# Engineering a nanobody against a thioredoxin family protein

The target was a thioredoxin family protein from Bacillota.

Target sequence: MKPVLRFFMLPTCPHCKNALRYMDELRAESPQYADVSITTINETLQPDIAKQYSYYLVPAFFLDDNKLHEGVPSKDLIRGVFDQYLAAEGKH

Starting nanobody (numbered sequentially, like the target): QVQLVESGGGLVRPGGSLRLSCAASGSTSRISPMGWYRQAPGKQRELVARIFILGSADYADSVKGRFTISRDNAKNAVYLQMNSLKPEDTAVYYCNAEQSFRKRYDYWGQGTQVTVSS

Here is the predicted structure of the unmutated complex.
Amino acid sequence: MKPVLRFFMLPTCPHCKNALRYMDELRAESPQYADVSITTINETLQPDIAKQYSYYLVPAFFLDDNKLHEGVPSKDLIRGVFDQYLAAEGKH
Amino acid sequence: QVQLVESGGGLVRPGGSLRLSCAASGSTSRISPMGWYRQAPGKQRELVARIFILGSADYADSVKGRFTISRDNAKNAVYLQMNSLKPEDTAVYYCNAEQSFRKRYDYWGQGTQVTVSS
Repeated sequence: MKPVLRFFMLPTCPHCKNALRYMDELRAESPQYADVSITTINETLQPDIAKQYSYYLVPAFFLDDNKLHEGVPSKDLIRGVFDQYLAAEGKH
Repeated sequence: QVQLVESGGGLVRPGGSLRLSCAASGSTSRISPMGWYRQAPGKQRELVARIFILGSADYADSVKGRFTISRDNAKNAVYLQMNSLKPEDTAVYYCNAEQSFRKRYDYWGQGTQVTVSS
């Protein structure tokens, strides 16, 4: 409950669209992933939030202050992001 | 503060292989990515490969298919397996670690020489 998973993105970025598709696929495949809560930051709409984080490429994923990834995603990467969130949530 | 220690460089013939190692010590929380840059004489330092804490990796186009980066998160160590080495891979290879905590800090090793020559 205490950890925050942030997803920094641009809606027009093909890699960000792929990341969103992988998330949908994972939630459809595995019930535990339905509980993954993501705070999505559109860096064009929320530049004041995006500027607080250090990344150069979207999509970028942070679990609290920890950068898990930036740049081209894969489905296995997104599964790892979800798993990391669930592990951190289970420690609250 | 983070200290990086590289090892594994040397002299090899074209077509040969080397494995570079780098270990981080000190205040190592929030390190992601880790990787390798190289600098040949008269050239600017360039990214070779980097790997994030979850295992995703970026490679320079010139090394794709020949080099493989991996990491051991428990040891805060990163490894670069360099196969099919070419003379143009000759450079000093520097380990790099990024520590992201609202503000980016970069740490660099002292470098290890890789020489590919017949």

All structures and effects on binding described here were computed rather than measured.

## Round 1: Arg30His and Leu54His

Swapping in Arg30His and Leu54His reduced predicted binding. In the binder's CDR1, Arg30 had only grazed target Asp65 and Asn66, whereas Leu54 in CDR2 had rested against target Leu68, Leu77 and Val81. Polar histidine may have suited that hydrophobic patch poorly, but the variant could not be placed reliably, and either swap could have been responsible.

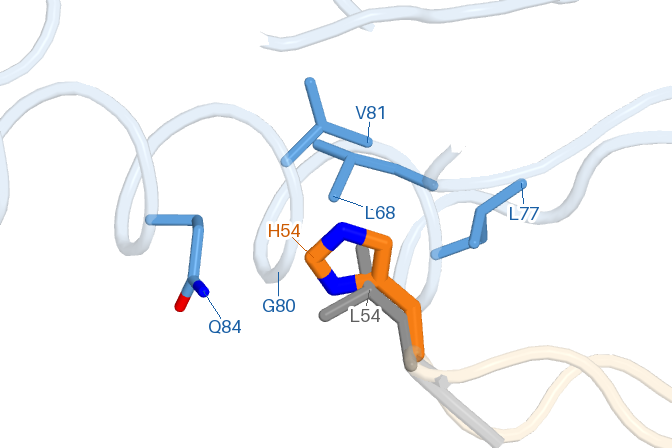
Leu54His is overlaid on the earlier pose, with the old side chain gray, the new one orange, and target residues including Leu68, Leu77 and Val81 blue. Here and below, any dashes link polar atoms that lie close in one sampled model; the text goes by what most predictions agree on, which may be fewer bonds.

## Round 2: Ser32Tyr and Leu54Ile

With Ser32Tyr and Leu54Ile, predicted binding was essentially unchanged, and neither was kept. Binder Ser32 in CDR1 had hydrogen-bonded to the backbone of target Lys67, while tyrosine found no steady partner. Binder Ile54 preserved the hydrophobic contacts and also reached target His69 and Gly80, which may have offset the lost bond.

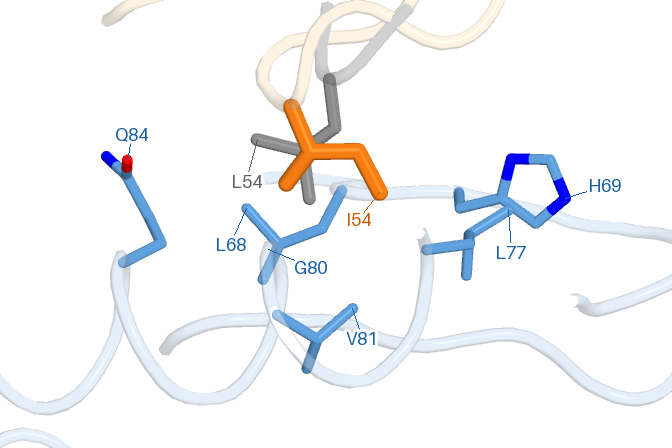
Leu54Ile is shown with target Leu68, His69, Leu77, Gly80 and Val81.

## Round 3: Phe52Tyr and Arg102Leu

The pair Phe52Tyr and Arg102Leu was computed to be strongly unfavorable. Binder Phe52 in CDR2 had lain along the target strand from Lys67 to Glu70. In CDR3, Arg102 had packed against and hydrogen-bonded to target Tyr53 and formed a salt bridge with target Asp65. Leucine could supply neither polar interaction, and tyrosine added a hydroxyl to a packed ring, but no dependable pose emerged to show what had mattered.

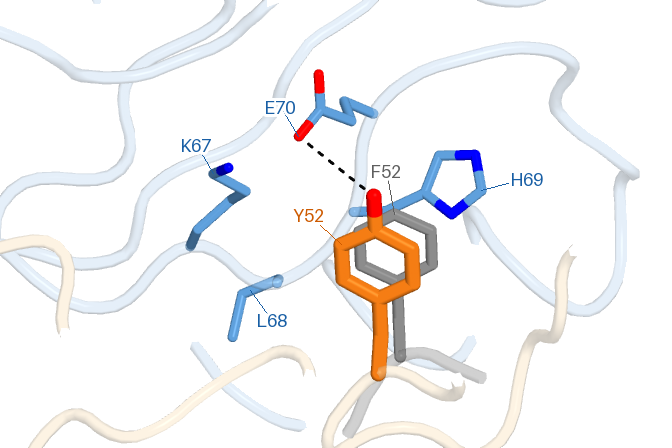
Phe52Tyr is shown beside target Lys67 through Glu70.

## Round 4: Phe101Tyr and Arg102Gly

Predicted binding was reduced by Phe101Tyr and Arg102Gly, both in CDR3. Binder Phe101 had leaned on target Asp65, the salt-bridge partner of Arg102. The swaps added a hydroxyl and removed a positive charge in this region, although the resulting contacts were uncertain.

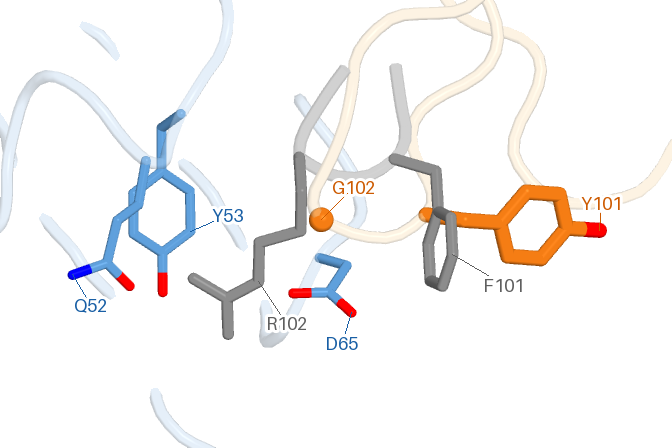
Phe101Tyr and Arg102Gly appear with target Gln52, Tyr53 and Asp65.

## Round 5: Arg102Gly

On its own, Arg102Gly also reduced predicted binding, so the previous loss did not require Phe101Tyr. The binder's placement was again uncertain. In the starting design, CDR3 probably relied on the arginine's contacts with target Tyr53 and Asp65.

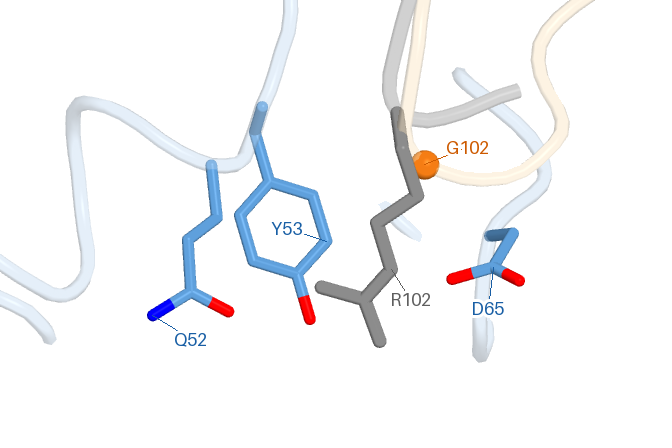
Arg102Gly appears with target Gln52, Tyr53 and Asp65.

## Round 6: Arg104Ser

Arg104Ser left predicted binding about the same and was not adopted. This CDR3 arginine had packed against and hydrogen-bonded to target Tyr56. Serine bonded to target Ser54 instead, and binder Arg102 gained a backbone-to-backbone hydrogen bond with that same residue. One hold on the target loop had apparently been traded for a comparable one.

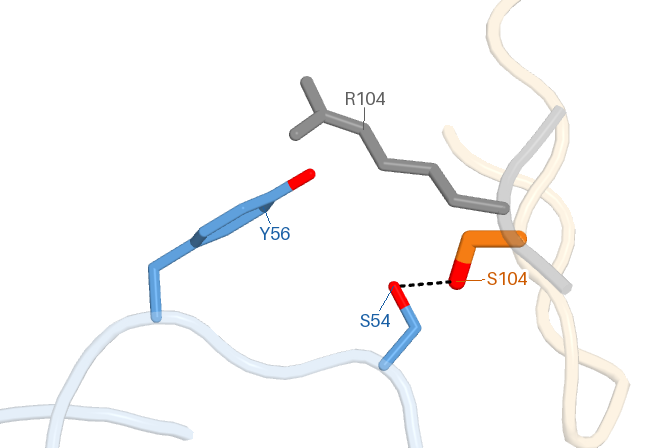
Arg104Ser is drawn with target Ser54 and Tyr56.

## Round 7: Phe52Tyr and Ser100Ile

Together, Phe52Tyr and Ser100Ile sharply reduced predicted binding. Binder Ser100 in CDR3 had only brushed target Ser54, Asp65 and Lys67, and the variant gave no trustworthy pose. A second large loss involving Phe52Tyr suggested that its hydroxyl fitted poorly against the target strand, though the swap had not been isolated.

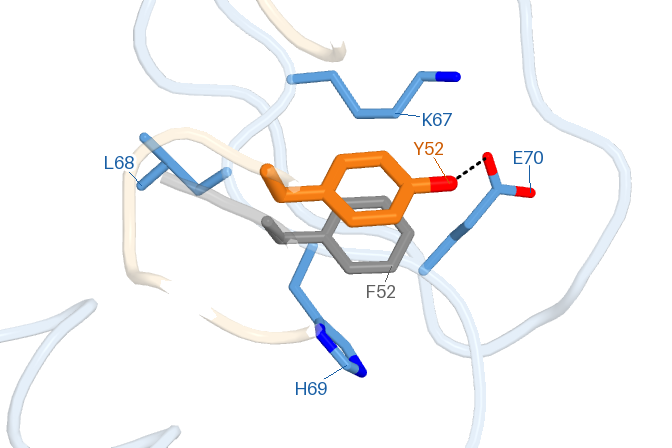
Phe52Tyr is drawn with target Lys67, Leu68, His69 and Glu70.

## Round 8: Leu54Val and Ser56Gly

With Leu54Val and Ser56Gly, both in CDR2, predicted binding improved, and the variant became the best design so far. Valine kept the contacts with target Leu68, Leu77 and Val81 and added Gly80. Glycine gave up a hydrogen bond to target His69, and binder Arg104 stopped packing against target Tyr56. Smaller side chains may have let CDR2 settle more snugly against the target helix, but neither swap could be credited alone.

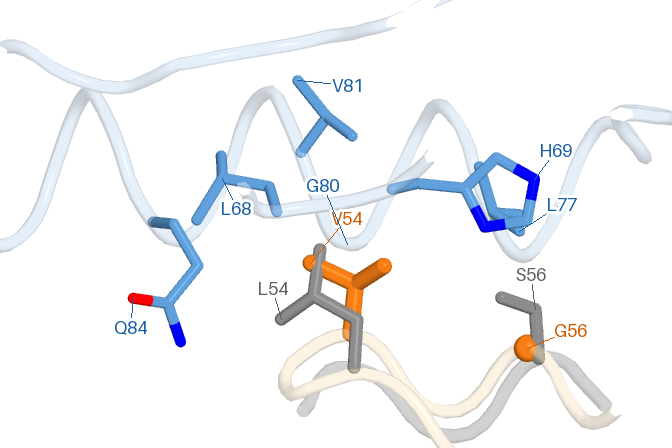
Leu54Val and Ser56Gly are shown with target Leu68, His69, Leu77, Gly80 and Val81.

## Round 9: Ile31Leu and Val54Thr

Ile31Leu with Val54Thr was computed to be highly unfavorable. Binder Ile31 in CDR1 had scarcely met target Asn66, whereas Val54 had sat on the hydrophobic patch. Threonine resembles valine in shape but replaces a methyl with a hydroxyl, which is costly to bury unpaired. That was a plausible cause, though no reliable pose confirmed it.

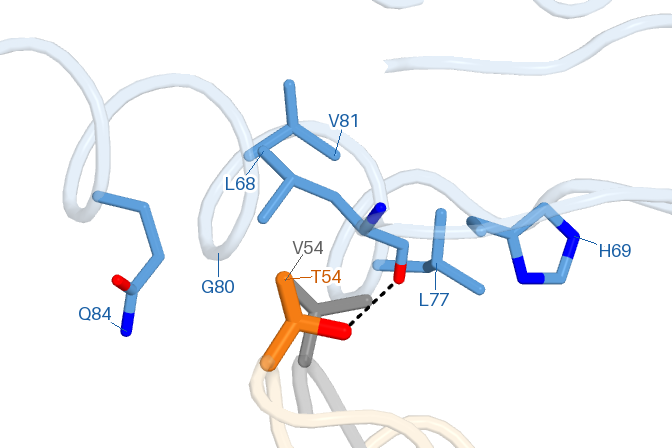
Val54Thr is shown with target Leu68, Leu77, Gly80 and Val81.

## Round 10: Val54Leu and Arg102Gly

Val54Leu and Arg102Gly made little difference to predicted binding and were set aside. Leucine stayed on the hydrophobic patch, exchanging target Leu77 for Gln84, and binder Arg104 regained its packing against target Tyr56. In the best design so far, binder Arg102 had only hydrogen-bonded to target Gln52, so there was perhaps less to lose than in round 5.

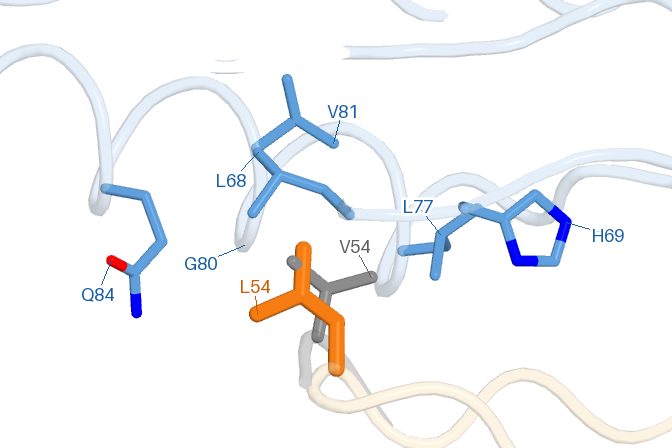
Val54Leu appears with target Leu68, Leu77, Val81 and Gln84.

## Round 11: Val54Leu and Arg104Ser

Predicted binding was roughly unchanged by Val54Leu and Arg104Ser. Leucine retained valine's contacts and added target Gln84, while serine hydrogen-bonded to target Ser54. Binder Lys103 also engaged target Gln52 and the backbone of Lys51. These extra contacts brought no clear computed benefit, and the pair was not kept.

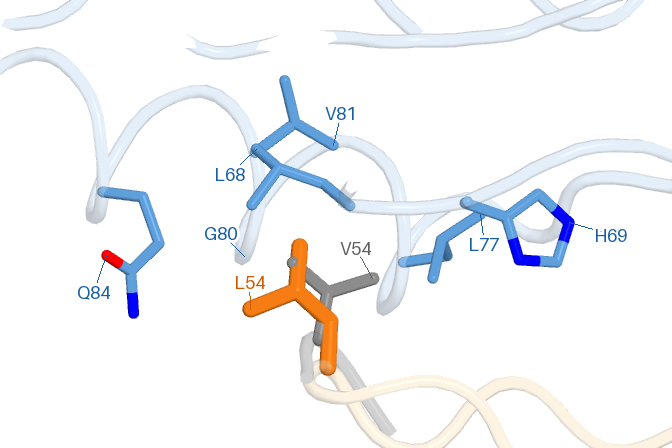
Val54Leu is drawn with target Leu68, Leu77, Gly80, Val81 and Gln84.

## Round 12: Gly56Pro and Arg102Asn

The swaps Gly56Pro and Arg102Asn were computed to be about neutral and were not retained. Proline, like glycine, only skimmed target His69 and Leu77, and asparagine packed against target Gln52 in place of arginine's hydrogen bond. Among other shifts, binder Ile53 gained a backbone hydrogen bond with target Leu68 while binder Phe52 lost its packing there, so gains and losses may have cancelled.

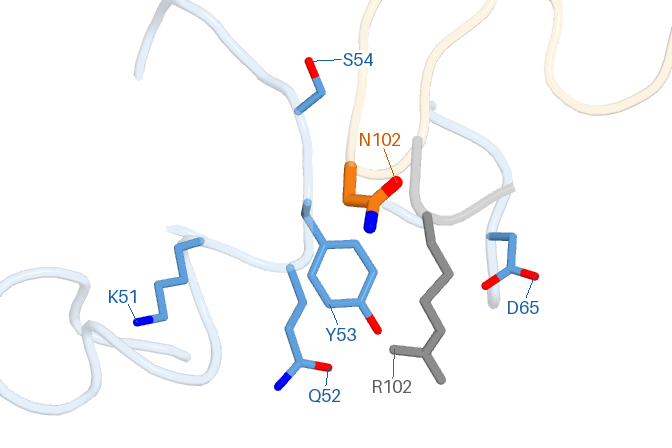
Arg102Asn is shown with target Lys51 through Ser54 and Asp65.

## Round 13: Arg102Gly and Arg104Ser

Combining Arg102Gly and Arg104Ser improved predicted binding, and both were carried forward. Binder Gly102 formed backbone-to-backbone hydrogen bonds with target Ser54 and Asp65, and binder Ser104 made a backbone hydrogen bond with target Ser54. Binder Ser100 also bonded to the backbone of target Asp65.

Shedding both long side chains may have let the CDR3 main chain approach the target loops. Neither swap had helped alone in the starting design, so their value appeared to depend on the surrounding sequence.

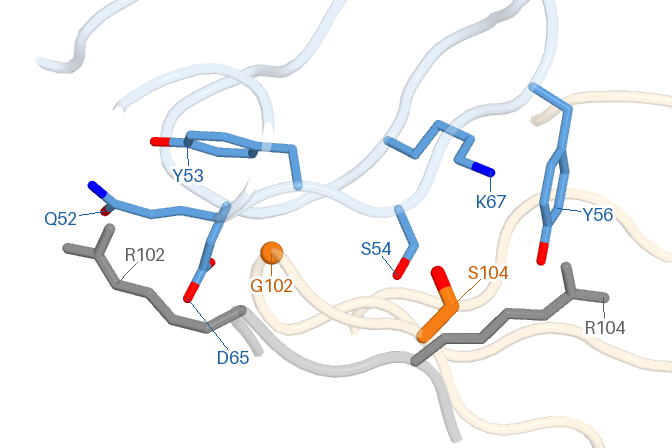
Arg102Gly and Arg104Ser appear with target Gln52, Ser54, Tyr56 and Asp65.

## Round 14: Ser32Asn and Val54Thr

Predicted binding was greatly reduced by Ser32Asn and Val54Thr. Binder Ser32 had bonded to the backbone of target Lys67, and Val54 had covered the hydrophobic patch. Their replacements could not be located with confidence. As in round 9, a polar group on the patch was a suspect, but asparagine may have contributed.

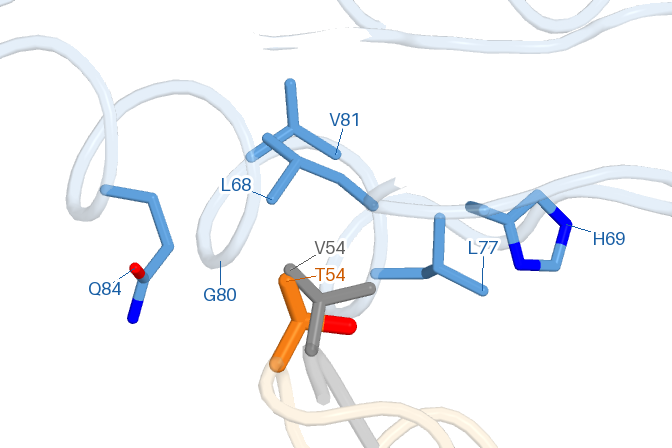
Val54Thr appears with target Leu68, Leu77, Gly80 and Val81.

## Round 15: Arg30Ser and Arg50His

Arg30Ser and Arg50His were computed to be very unfavorable together. Binder Arg30 had by now formed a salt bridge with target Asp65 and packed against Asn66, while Arg50 in CDR2 had only lightly touched target Leu57 and Glu70. Losing the salt bridge was the simpler explanation, although the pose was uncertain and the swaps were not separated.

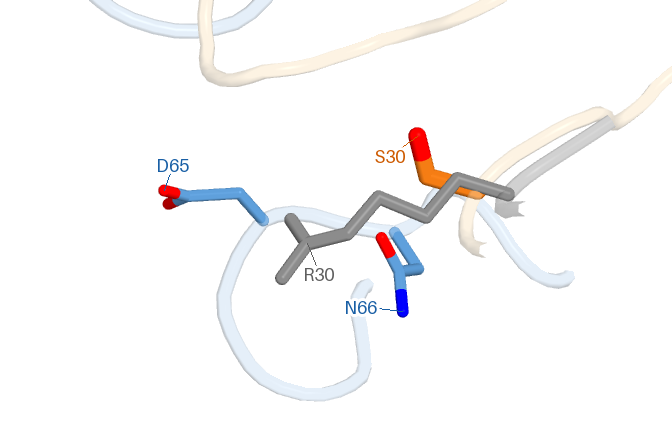
Arg30Ser is drawn with target Asp65 and Asn66.

## Round 16: Phe52Ile and Gly56Pro

Introducing Phe52Ile and Gly56Pro reduced predicted binding steeply and left no well-defined pose. Binder Phe52 had covered target Leu68, His69 and Glu70. Because Gly56Pro had been tolerated in round 12, suspicion fell on isoleucine, whose branched side chain probably could not replace a flat ring against the strand.

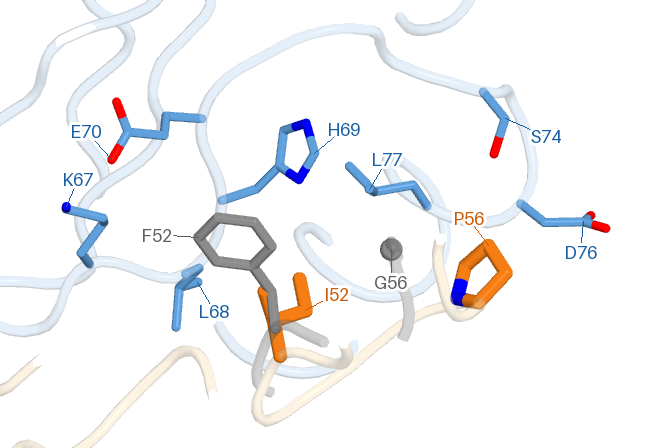
Phe52Ile and Gly56Pro are shown with target Lys67 through Glu70, Ser74, Asp76 and Leu77.

## Round 17: Asp58Gln

The single swap Asp58Gln was computed to be favorable and joined the best design so far. Binder Asp58 in CDR2 had made no lasting target contact, whereas glutamine hydrogen-bonded to the backbone of target Glu70. The longer side chain and its amide donor probably allowed this, and removing a negative charge near a glutamate may also have helped.

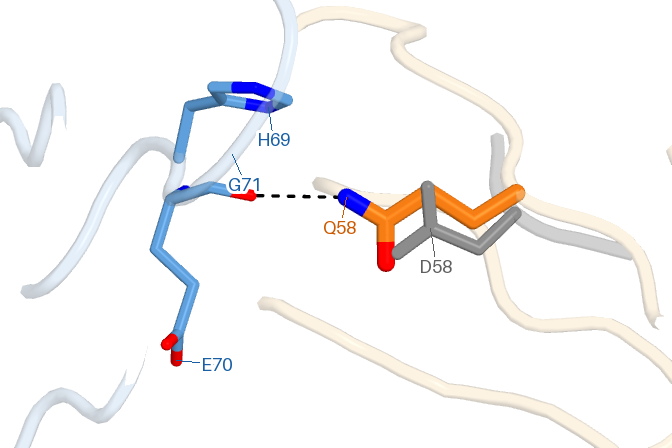
Asp58Gln is shown with target His69, Glu70 and Gly71.

## Round 18: Ser32Ile and Phe52Lys

With Ser32Ile and Phe52Lys, predicted binding was severely reduced. Isoleucine lacked the hydroxyl of the serine that had bonded to target Lys67, and lysine put a flexible, charged chain where a ring had covered target Leu68 through Glu70. Either could have been harmful, and the new contacts were unresolved.

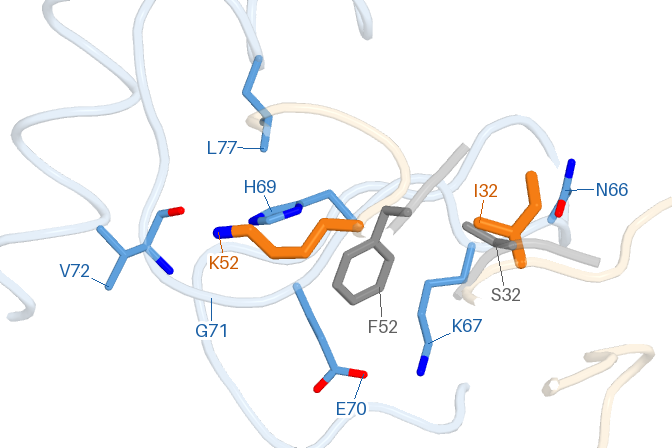
Ser32Ile and Phe52Lys are overlaid on the earlier pose, with target Asn66, Lys67, His69 and Glu70.

## Round 19: Ser32Phe

Ser32Phe alone greatly reduced predicted binding. Phenylalanine lost the bond to target Lys67 and found no stable contact. Binder Arg30 and Ser100 stopped packing against target Asn66, Ser100 shifted from target Asp65 to Ser54 and Phe62, and binder Arg50 came near the similarly charged target Lys67. Since Ser32Tyr had been tolerated alongside Leu54Ile in round 2, this wider rearrangement probably mattered beyond the lost bond itself.

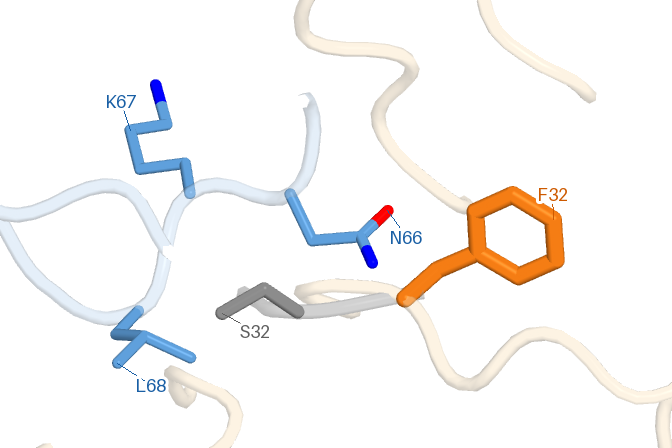
Ser32Phe is drawn with target Asn66, Lys67 and Leu68.

## The final design: Leu54Val, Ser56Gly, Asp58Gln, Arg102Gly and Arg104Ser

The best design overall came from round 17. Its predicted binding was greatly improved over the start, and its interface was modelled with moderate confidence.

Final sequence: QVQLVESGGGLVRPGGSLRLSCAASGSTSRISPMGWYRQAPGKQRELVARIFIVGGAQYADSVKGRFTISRDNAKNAVYLQMNSLKPEDTAVYYCNAEQSFGKSYDYWGQGTQVTVSS

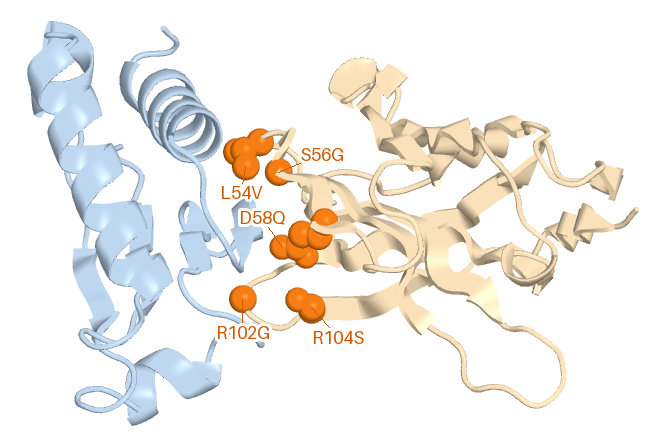
The final complex is shown with the target pale blue, the binder pale orange and the side chains that differ from the start as orange spheres.

## What the target wanted from a binder

In CDR2, the predictions favored phenylalanine at position 52 against target Leu68 through Glu70, with Ile53 packing alongside. Binder position 54 suited an aliphatic side chain on the patch around target Leu68, Leu77 and Val81: valine was retained, and leucine and isoleucine were tolerated. Glycine at 56 accompanied that valine, and glutamine at 58 reached the backbone of target Glu70.

In CDR1, the favored design kept Arg30 paired with target Asp65 and the small Ser32 bonded to the backbone of target Lys67. In CDR3, the predictions preferred Gly102 and Ser104 together, making backbone hydrogen bonds with the target loops. Binder Ser100 and Lys103 also bonded to the target backbone, and binder Glu98, which was never varied, formed a salt bridge with target Lys67.

The predictions argued against phenylalanine at binder position 32 and against removing Arg102 alone while it held a salt bridge. Variants that replaced Phe52 or Arg30, or put a polar residue at binder position 54, were also consistently computed to be unfavorable, although that evidence came entirely from paired swaps.